Biochemist: The target is coenzyme PQQ synthesis protein D (PqqD) from Bacillota: MKLKNGIVTNSIDGESFAIATGEASKSFNGLIKNNPTAAYIFELLKTEQTEESIVKAMMDKYEVDEATVKADVNELLNLLKSKNLIEE

The starting binder is an antibody Fv: VH: EVQLVQSGAEVKKPGSSVKVSCKASGGSISNFPISWVRQAPGQGLEWMGGISAMYDVTNYAQKFQGRVTITADESTSTAYMELSSLRSEDTAVYYCARVDSILGVRLYGIDSWGQGTLVTVSS VL: NFMLTQPHSVSESPGKTVTISCTRSSGNIGDHLVYWYQQRPGSAPTTVIYRGSKRPSGVPDRFSGSIDSSSNSASLTISGLKTEDEADYYCQSGDDSGKTGVFGGGTKLTVL

Predicted starting complex, target first:
Amino acid sequence: MKLKNGIVTNSIDGESFAIATGEASKSFNGLIKNNPTAAYIFELLKTEQTEESIVKAMMDKYEVDEATVKADVNELLNLLKSKNLIEE
Amino acid sequence: EVQLVQSGAEVKKPGSSVKVSCKASGGSISNFPISWVRQAPGQGLEWMGGISAMYDVTNYAQKFQGRVTITADESTSTAYMELSSLRSEDTAVYYCARVDSILGVRLYGIDSWGQGTLVTVSS
Amino acid sequence: NFMLTQPHSVSESPGKTVTISCTRSSGNIGDHLVYWYQQRPGSAPTTVIYRGSKRPSGVPDRFSGSIDSSSNSASLTISGLKTEDEADYYCQSGDDSGKTGVFGGGTKLTVL
Repeated sequence: MKLKNGIVTNSIDGESFAIATGEASKSFNGLIKNNPTAAYIFELLKTEQTEESIVKAMMDKYEVDEATVKADVNELLNLLKSKNLIEE
Repeated sequence: EVQLVQSGAEVKKPGSSVKVSCKASGGSISNFPISWVRQAPGQGLEWMGGISAMYDVTNYAQKFQGRVTITADESTSTAYMELSSLRSEDTAVYYCARVDSILGVRLYGIDSWGQGTLVTVSS
Repeated sequence: NFMLTQPHSVSESPGKTVTISCTRSSGNIGDHLVYWYQQRPGSAPTTVIYRGSKRPSGVPDRFSGSIDSSSNSASLTISGLKTEDEADYYCQSGDDSGKTGVFGGGTKLTVL
């Protein structure tokens, strides 16, 4: 899975943002706000990923337990899929 | 450390609505979800719903669907819960709470509680 | 849709150990986060266990949380009971969709 074309990520004053453009804007209007931790996942999703590879990358980068990472990553991916922002 | 301060106690008549505010300090509701939980006198905790302003996501427990509205004002770092068509069984303490979500998306699992707002519904 | 079942009450003497169970009616409790809250009379709840087994800063190490997948339950264990531990205790977990949280019915702990 990866982000659909038309999602642009940026960082302003230490806060990360995602903006839906093109086809993606038809499914989600406006700025997708995220925290710095979520921004890392958006960067990973610029290329093909699995839920497992995202969880591993999060655990390698952050001091967070596997159960929490799995739960929150699953919820974020389900949200992005429901907004039609993911190419599967 | 985040603190959640709620609006004061209210007395309401059946059929009316109540809107409880929850102001966050020490952090912004743009960065973490807020859940709303109520507790009727002598009863347990009941999850009503939650909001992630970060993702513009709101979800409600089925029991309250159609009567509850949860909103957020990011400019004032204040969440709101409005419950309509009040009945006597809606007499309870209403809590707002910060959700312990590292990605800001999950709407359960609380790490900080507001002080509670007593809403009394009586004729 | 699921329920979390807790014993209605438990009691034990100071210095002893008590375990409060939280049994999930459907789905695998190990696939979800579990939180435990303490509520003293007249007060807002406070979090004593987060993410299944972790303690917030300021919570004594005599509080511990665990998950047992075989019984589909979570447990809060309080060792070295003190009279100040007398409170209501609630577990919370999420549904399979992650969109809602559910509380257990609560357990009144009496320390005699």

Where do they meet?

Structural biologist: Mainly along the target's helices, where nonpolar A38, L76 and L79 lie alongside acidic D72 and E75, with N35 and D65 in loops. Binder residues carry a VH or VL label, numbered sequentially along each chain. All structures and outcomes here are computed, with no experimental confirmation.

Biochemist: VH R106, in CDR-H3, forms a salt bridge with target D72. Would VH R106N hold the target more firmly?

Structural biologist: No, less firmly, by prediction. Asparagine hydrogen-bonds to D72, but the charge pairing goes, as do binder contacts with target L79 and A67. This acidic patch probably prefers a positive partner.

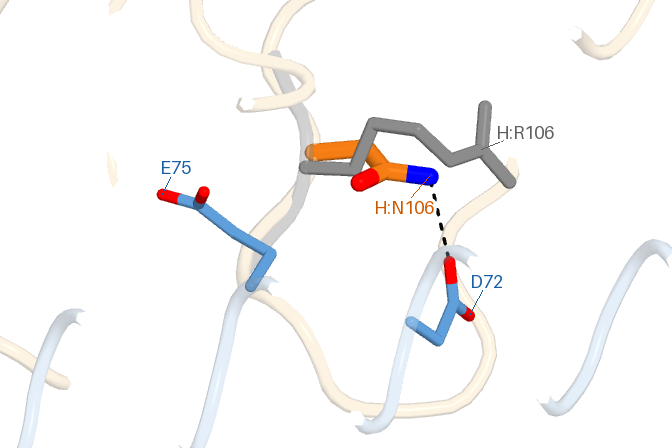
VH R106N, with the old side chain gray, the new one orange, and target D72 and E75 blue. Here and below, any dashes link polar atoms that lie close in one sampled model; the description keeps to bonds found in a majority of the models.

Biochemist: What would you expect if VH R106Y replaces that same salt-bridging arginine?

Structural biologist: Likely weaker binding than the starting design. The pose shifts, tyrosine only grazes target K33 and N35, and contacts with target T68, L79 and A67 disappear. A ring seems no substitute for the charge.

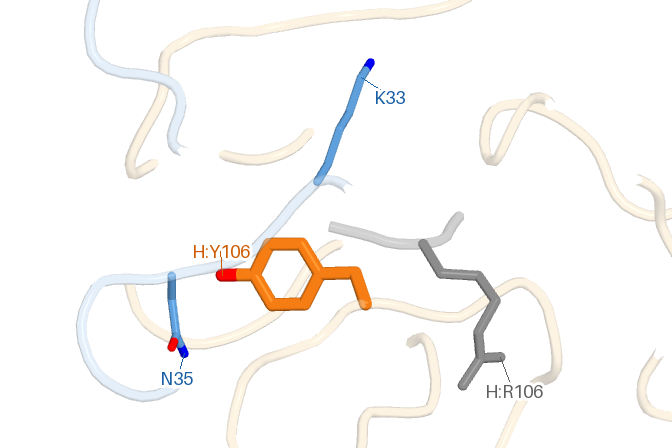
VH R106Y with target K33 and N35, the old binder laid onto the new pose.

Biochemist: VH V105, in CDR-H3, rests against target E75, L76 and L79. Is VH V105L better, worse or the same?

Structural biologist: Worse, as modelled, so the starting design stays. Leucine meets the same residues, so the contacts don't explain the loss.

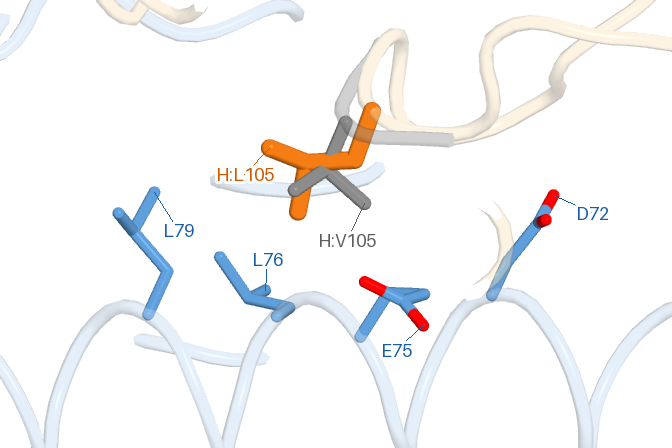
VH V105L with target D72, E75, L76 and L79.

Biochemist: VH I102, in CDR-H3, makes backbone hydrogen bonds to target N35 and D72 and lies against V64, T68, V69 and D72. What is the predicted effect of VH I102N?

Structural biologist: Positive, and the change is carried forward. Asparagine keeps the N35 backbone bond and hydrogen-bonds to D72. VH R106 gains a salt bridge to target E75, and VL D96 a backbone bond to target N74. These polar gains may outweigh the packing lost here and at target V73, L79 and A67.

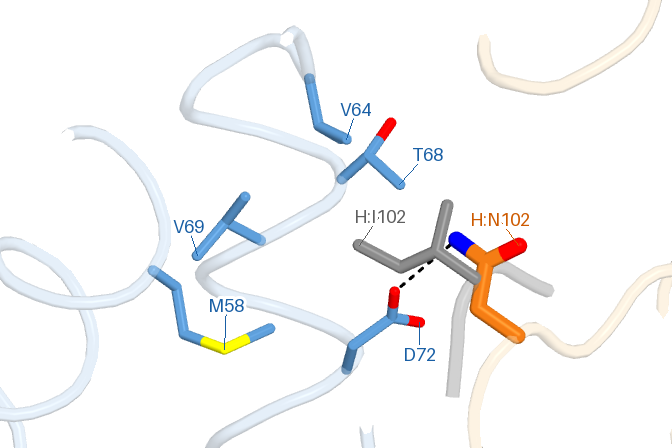
VH I102N with target M58, V64, T68, V69 and D72.

Biochemist: VL G98, in CDR-L3, now just brushes target E75. Is VL G98K worse than the best design so far?

Structural biologist: Yes, it is predicted to be far worse. Lysine finds no steady partner. Despite some new contacts elsewhere, the VH N102 bond to target D72, the E75 salt bridge and the N74 bond vanish, and VL D96 sits near the like-charged E75. A side chain here may disturb the surrounding polar network.

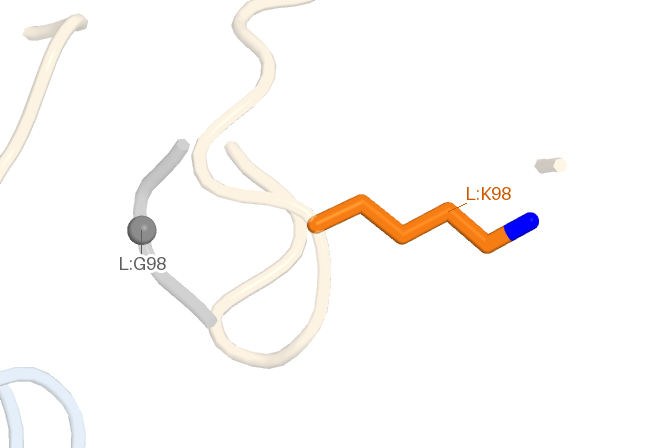
VL G98K, with the old binder laid onto the new pose.

Biochemist: VH R106 now pairs with target D72 and E75. Following VH R106Y in this setting, how does the binder compare?

Structural biologist: It is predicted to bind far worse. No reliable pose emerges, so new contacts can't be described, but losing those salt bridges is a plausible cause.

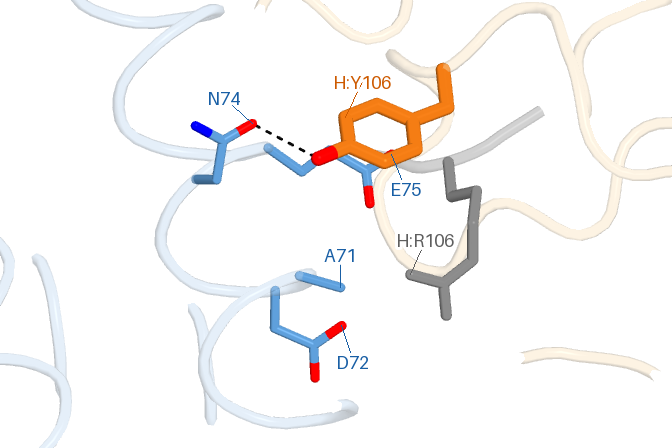
VH R106Y with target A71, D72, N74 and E75.

Biochemist: Would VL G98D, at the glycine skimming target E75, give a firmer hold?

Structural biologist: No, a much looser one is predicted. Aspartate puts negative charge beside E75, and VL D96 loses its bond to target N74. Repulsion may contribute, but since lysine also fails, glycine's small size or flexibility probably matters.

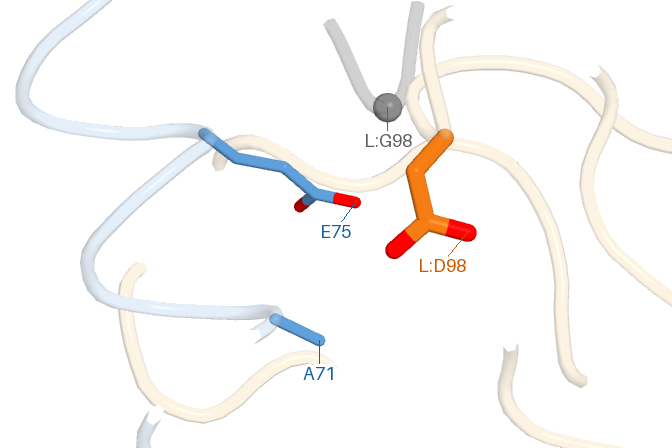
VL G98D with target A71 and E75.

Biochemist: VH M54, in CDR-H2, leans on target N35. What would you expect from VH M54F?

Structural biologist: Expect much weaker binding. Phenylalanine makes only glancing contact with target K33 and N35, perhaps because a rigid ring can't settle where methionine does.

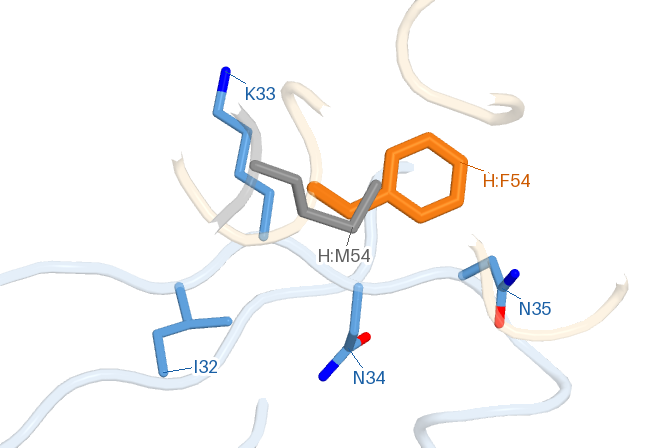
VH M54F with target I32, K33, N34 and N35.

Biochemist: Its neighbor VH Y55 sits against target I32, L76 and L79. Is VH Y55V better, worse or the same as the best design so far?

Structural biologist: Better, by prediction, and it is kept. Valine retains L79, while VH V57 regains target L79 and VL L33 regains target A67. VH N102 loses its bond to target D72, and VH L103 its contact with target I41. A compact nonpolar residue may let the loops seat more comfortably.

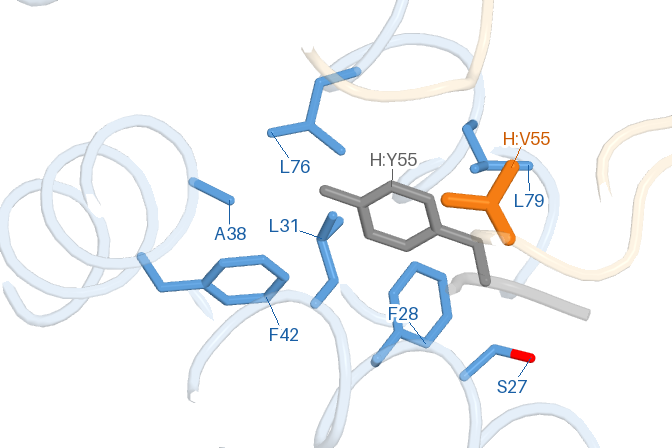
VH Y55V with target S27, F28, L31, A38, F42, L76 and L79.

Biochemist: VL K99, in CDR-L3, lightly touches target L79 and S82. What is the effect of VL K99L?

Structural biologist: Positive, as computed, so it joins the best design so far. Leucine has no stable target contact, but VH V55 now reaches target F28. The benefit may be indirect.

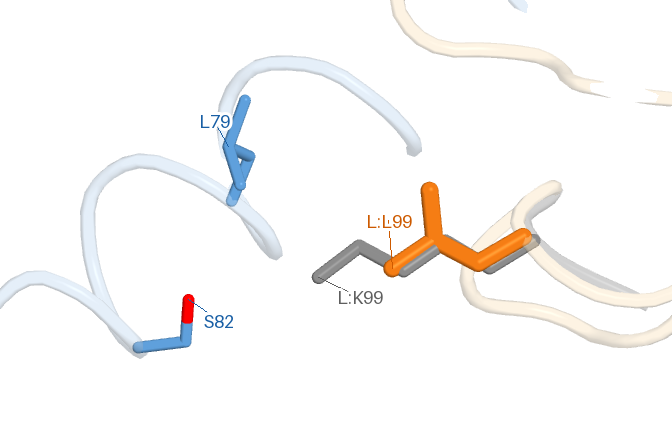
VL K99L with target L79 and S82.

Biochemist: VL D31, in CDR-L1, makes no lasting contact with the target. Is VL D31N worse at binding?

Structural biologist: No, it is predicted to be about equivalent, and isn't kept. Asparagine doesn't engage the target either, which probably explains the indifference.

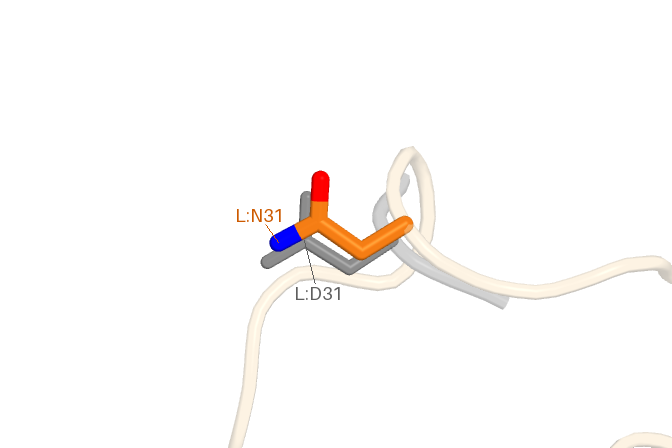
VL D31N, with no target residue close enough to draw.

Biochemist: VH A53, in CDR-H2, grazes target S27. Following VH A53L, how does binding compare?

Structural biologist: Modelled binding is comparable, so alanine stays. Leucine also only grazes S27, and its extra bulk apparently finds little to grip.

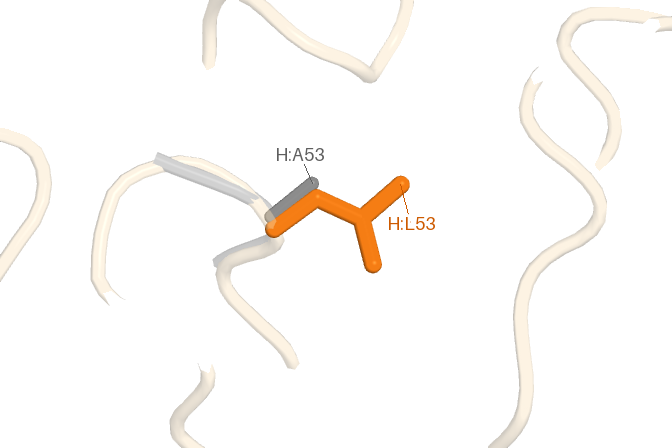
VH A53L, with no target residue near enough to be shown.

Biochemist: VH V55 nestles against target F28 and L79. Would VH V55Q hold on more firmly?

Structural biologist: No, far less firmly, by prediction. The pose shifts, and glutamine keeps L79 but loses F28. Its longer, polar side chain probably suits this greasy patch poorly.

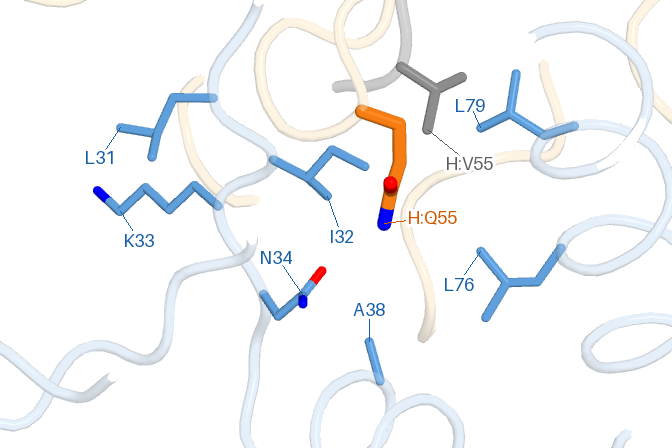
VH V55Q with target L31, I32, K33, N34, A38, L76 and L79.

Biochemist: VH Y108, in CDR-H3, has only marginal contact with target E75. What would you expect from VH Y108S?

Structural biologist: Expect weaker binding, so tyrosine stays. Serine makes no consistent target contact. So small a difference hardly explains the result, though the ring might support the loop's shape.

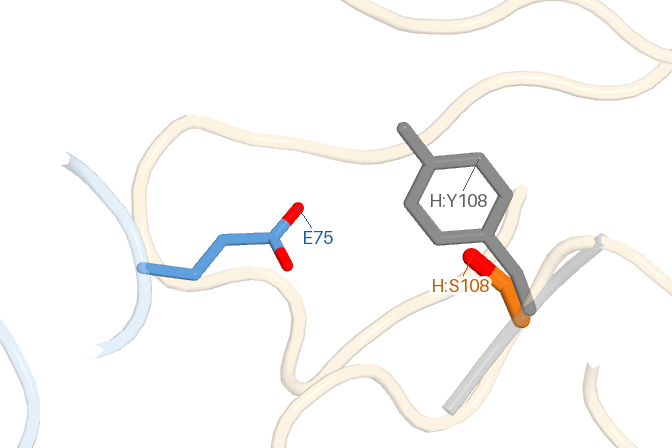
VH Y108S with target E75.

Biochemist: VH M54 now merely brushes target S27, L31 and N35. Is VH M54I better, worse or the same?

Structural biologist: About the same, as modelled, and methionine remains. Isoleucine lightly touches S27 and L31. The position seems to tolerate a similarly sized aliphatic residue more readily than a ring.

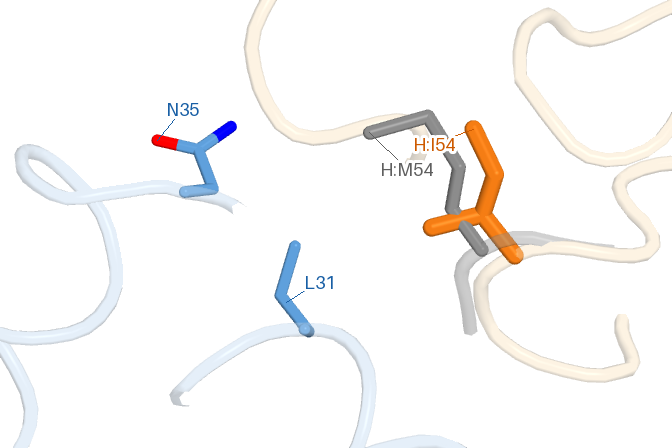
VH M54I with target L31 and N35.

Biochemist: Which design is best overall?

Structural biologist: The one carrying VH I102N, VH Y55V and VL K99L. It is predicted to bind far better than the start, with a confidently modelled interface: VH: EVQLVQSGAEVKKPGSSVKVSCKASGGSISNFPISWVRQAPGQGLEWMGGISAMVDVTNYAQKFQGRVTITADESTSTAYMELSSLRSEDTAVYYCARVDSNLGVRLYGIDSWGQGTLVTVSS VL: NFMLTQPHSVSESPGKTVTISCTRSSGNIGDHLVYWYQQRPGSAPTTVIYRGSKRPSGVPDRFSGSIDSSSNSASLTISGLKTEDEADYYCQSGDDSGLTGVFGGGTKLTVL

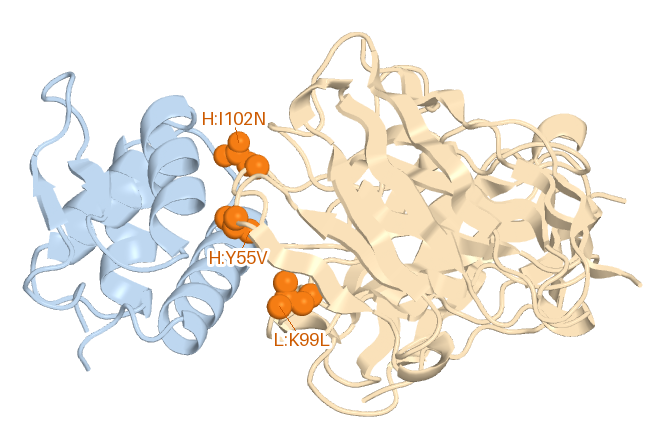
The final complex, with the target pale blue, the binder pale orange and the side chains that differ from the start as orange spheres.

Biochemist: What does this target want from a binder?

Structural biologist: The predictions favor a CDR-H3 that combines nonpolar packing with polar anchors. VH L103 lies against target T37, A38, D72 and L76, and VH V105 against target E75, L76 and L79. Arginine at VH 106 pairs with target D72 and E75, while asparagine is preferred to isoleucine at VH 102, which makes a backbone bond to target N35.

In CDR-H2, they favor a compact nonpolar residue at VH 55, facing target F28 and L79, with VH V57 also on L79. Along the edge, VL L33 meets target A67 and A71, VL R51 meets target T68, VL K54 pairs with target D65, and VL D96 makes backbone bonds to target N74 and N78. Glycine at VL 98, leucine at VL 99 and tyrosine at VH 108 are favored despite little direct contact.

The predictions argue against removing the charge at VH 106, lengthening VH 105 to leucine, or placing a charged residue at VL 98, phenylalanine at VH 54 or a long polar side chain at VH 55.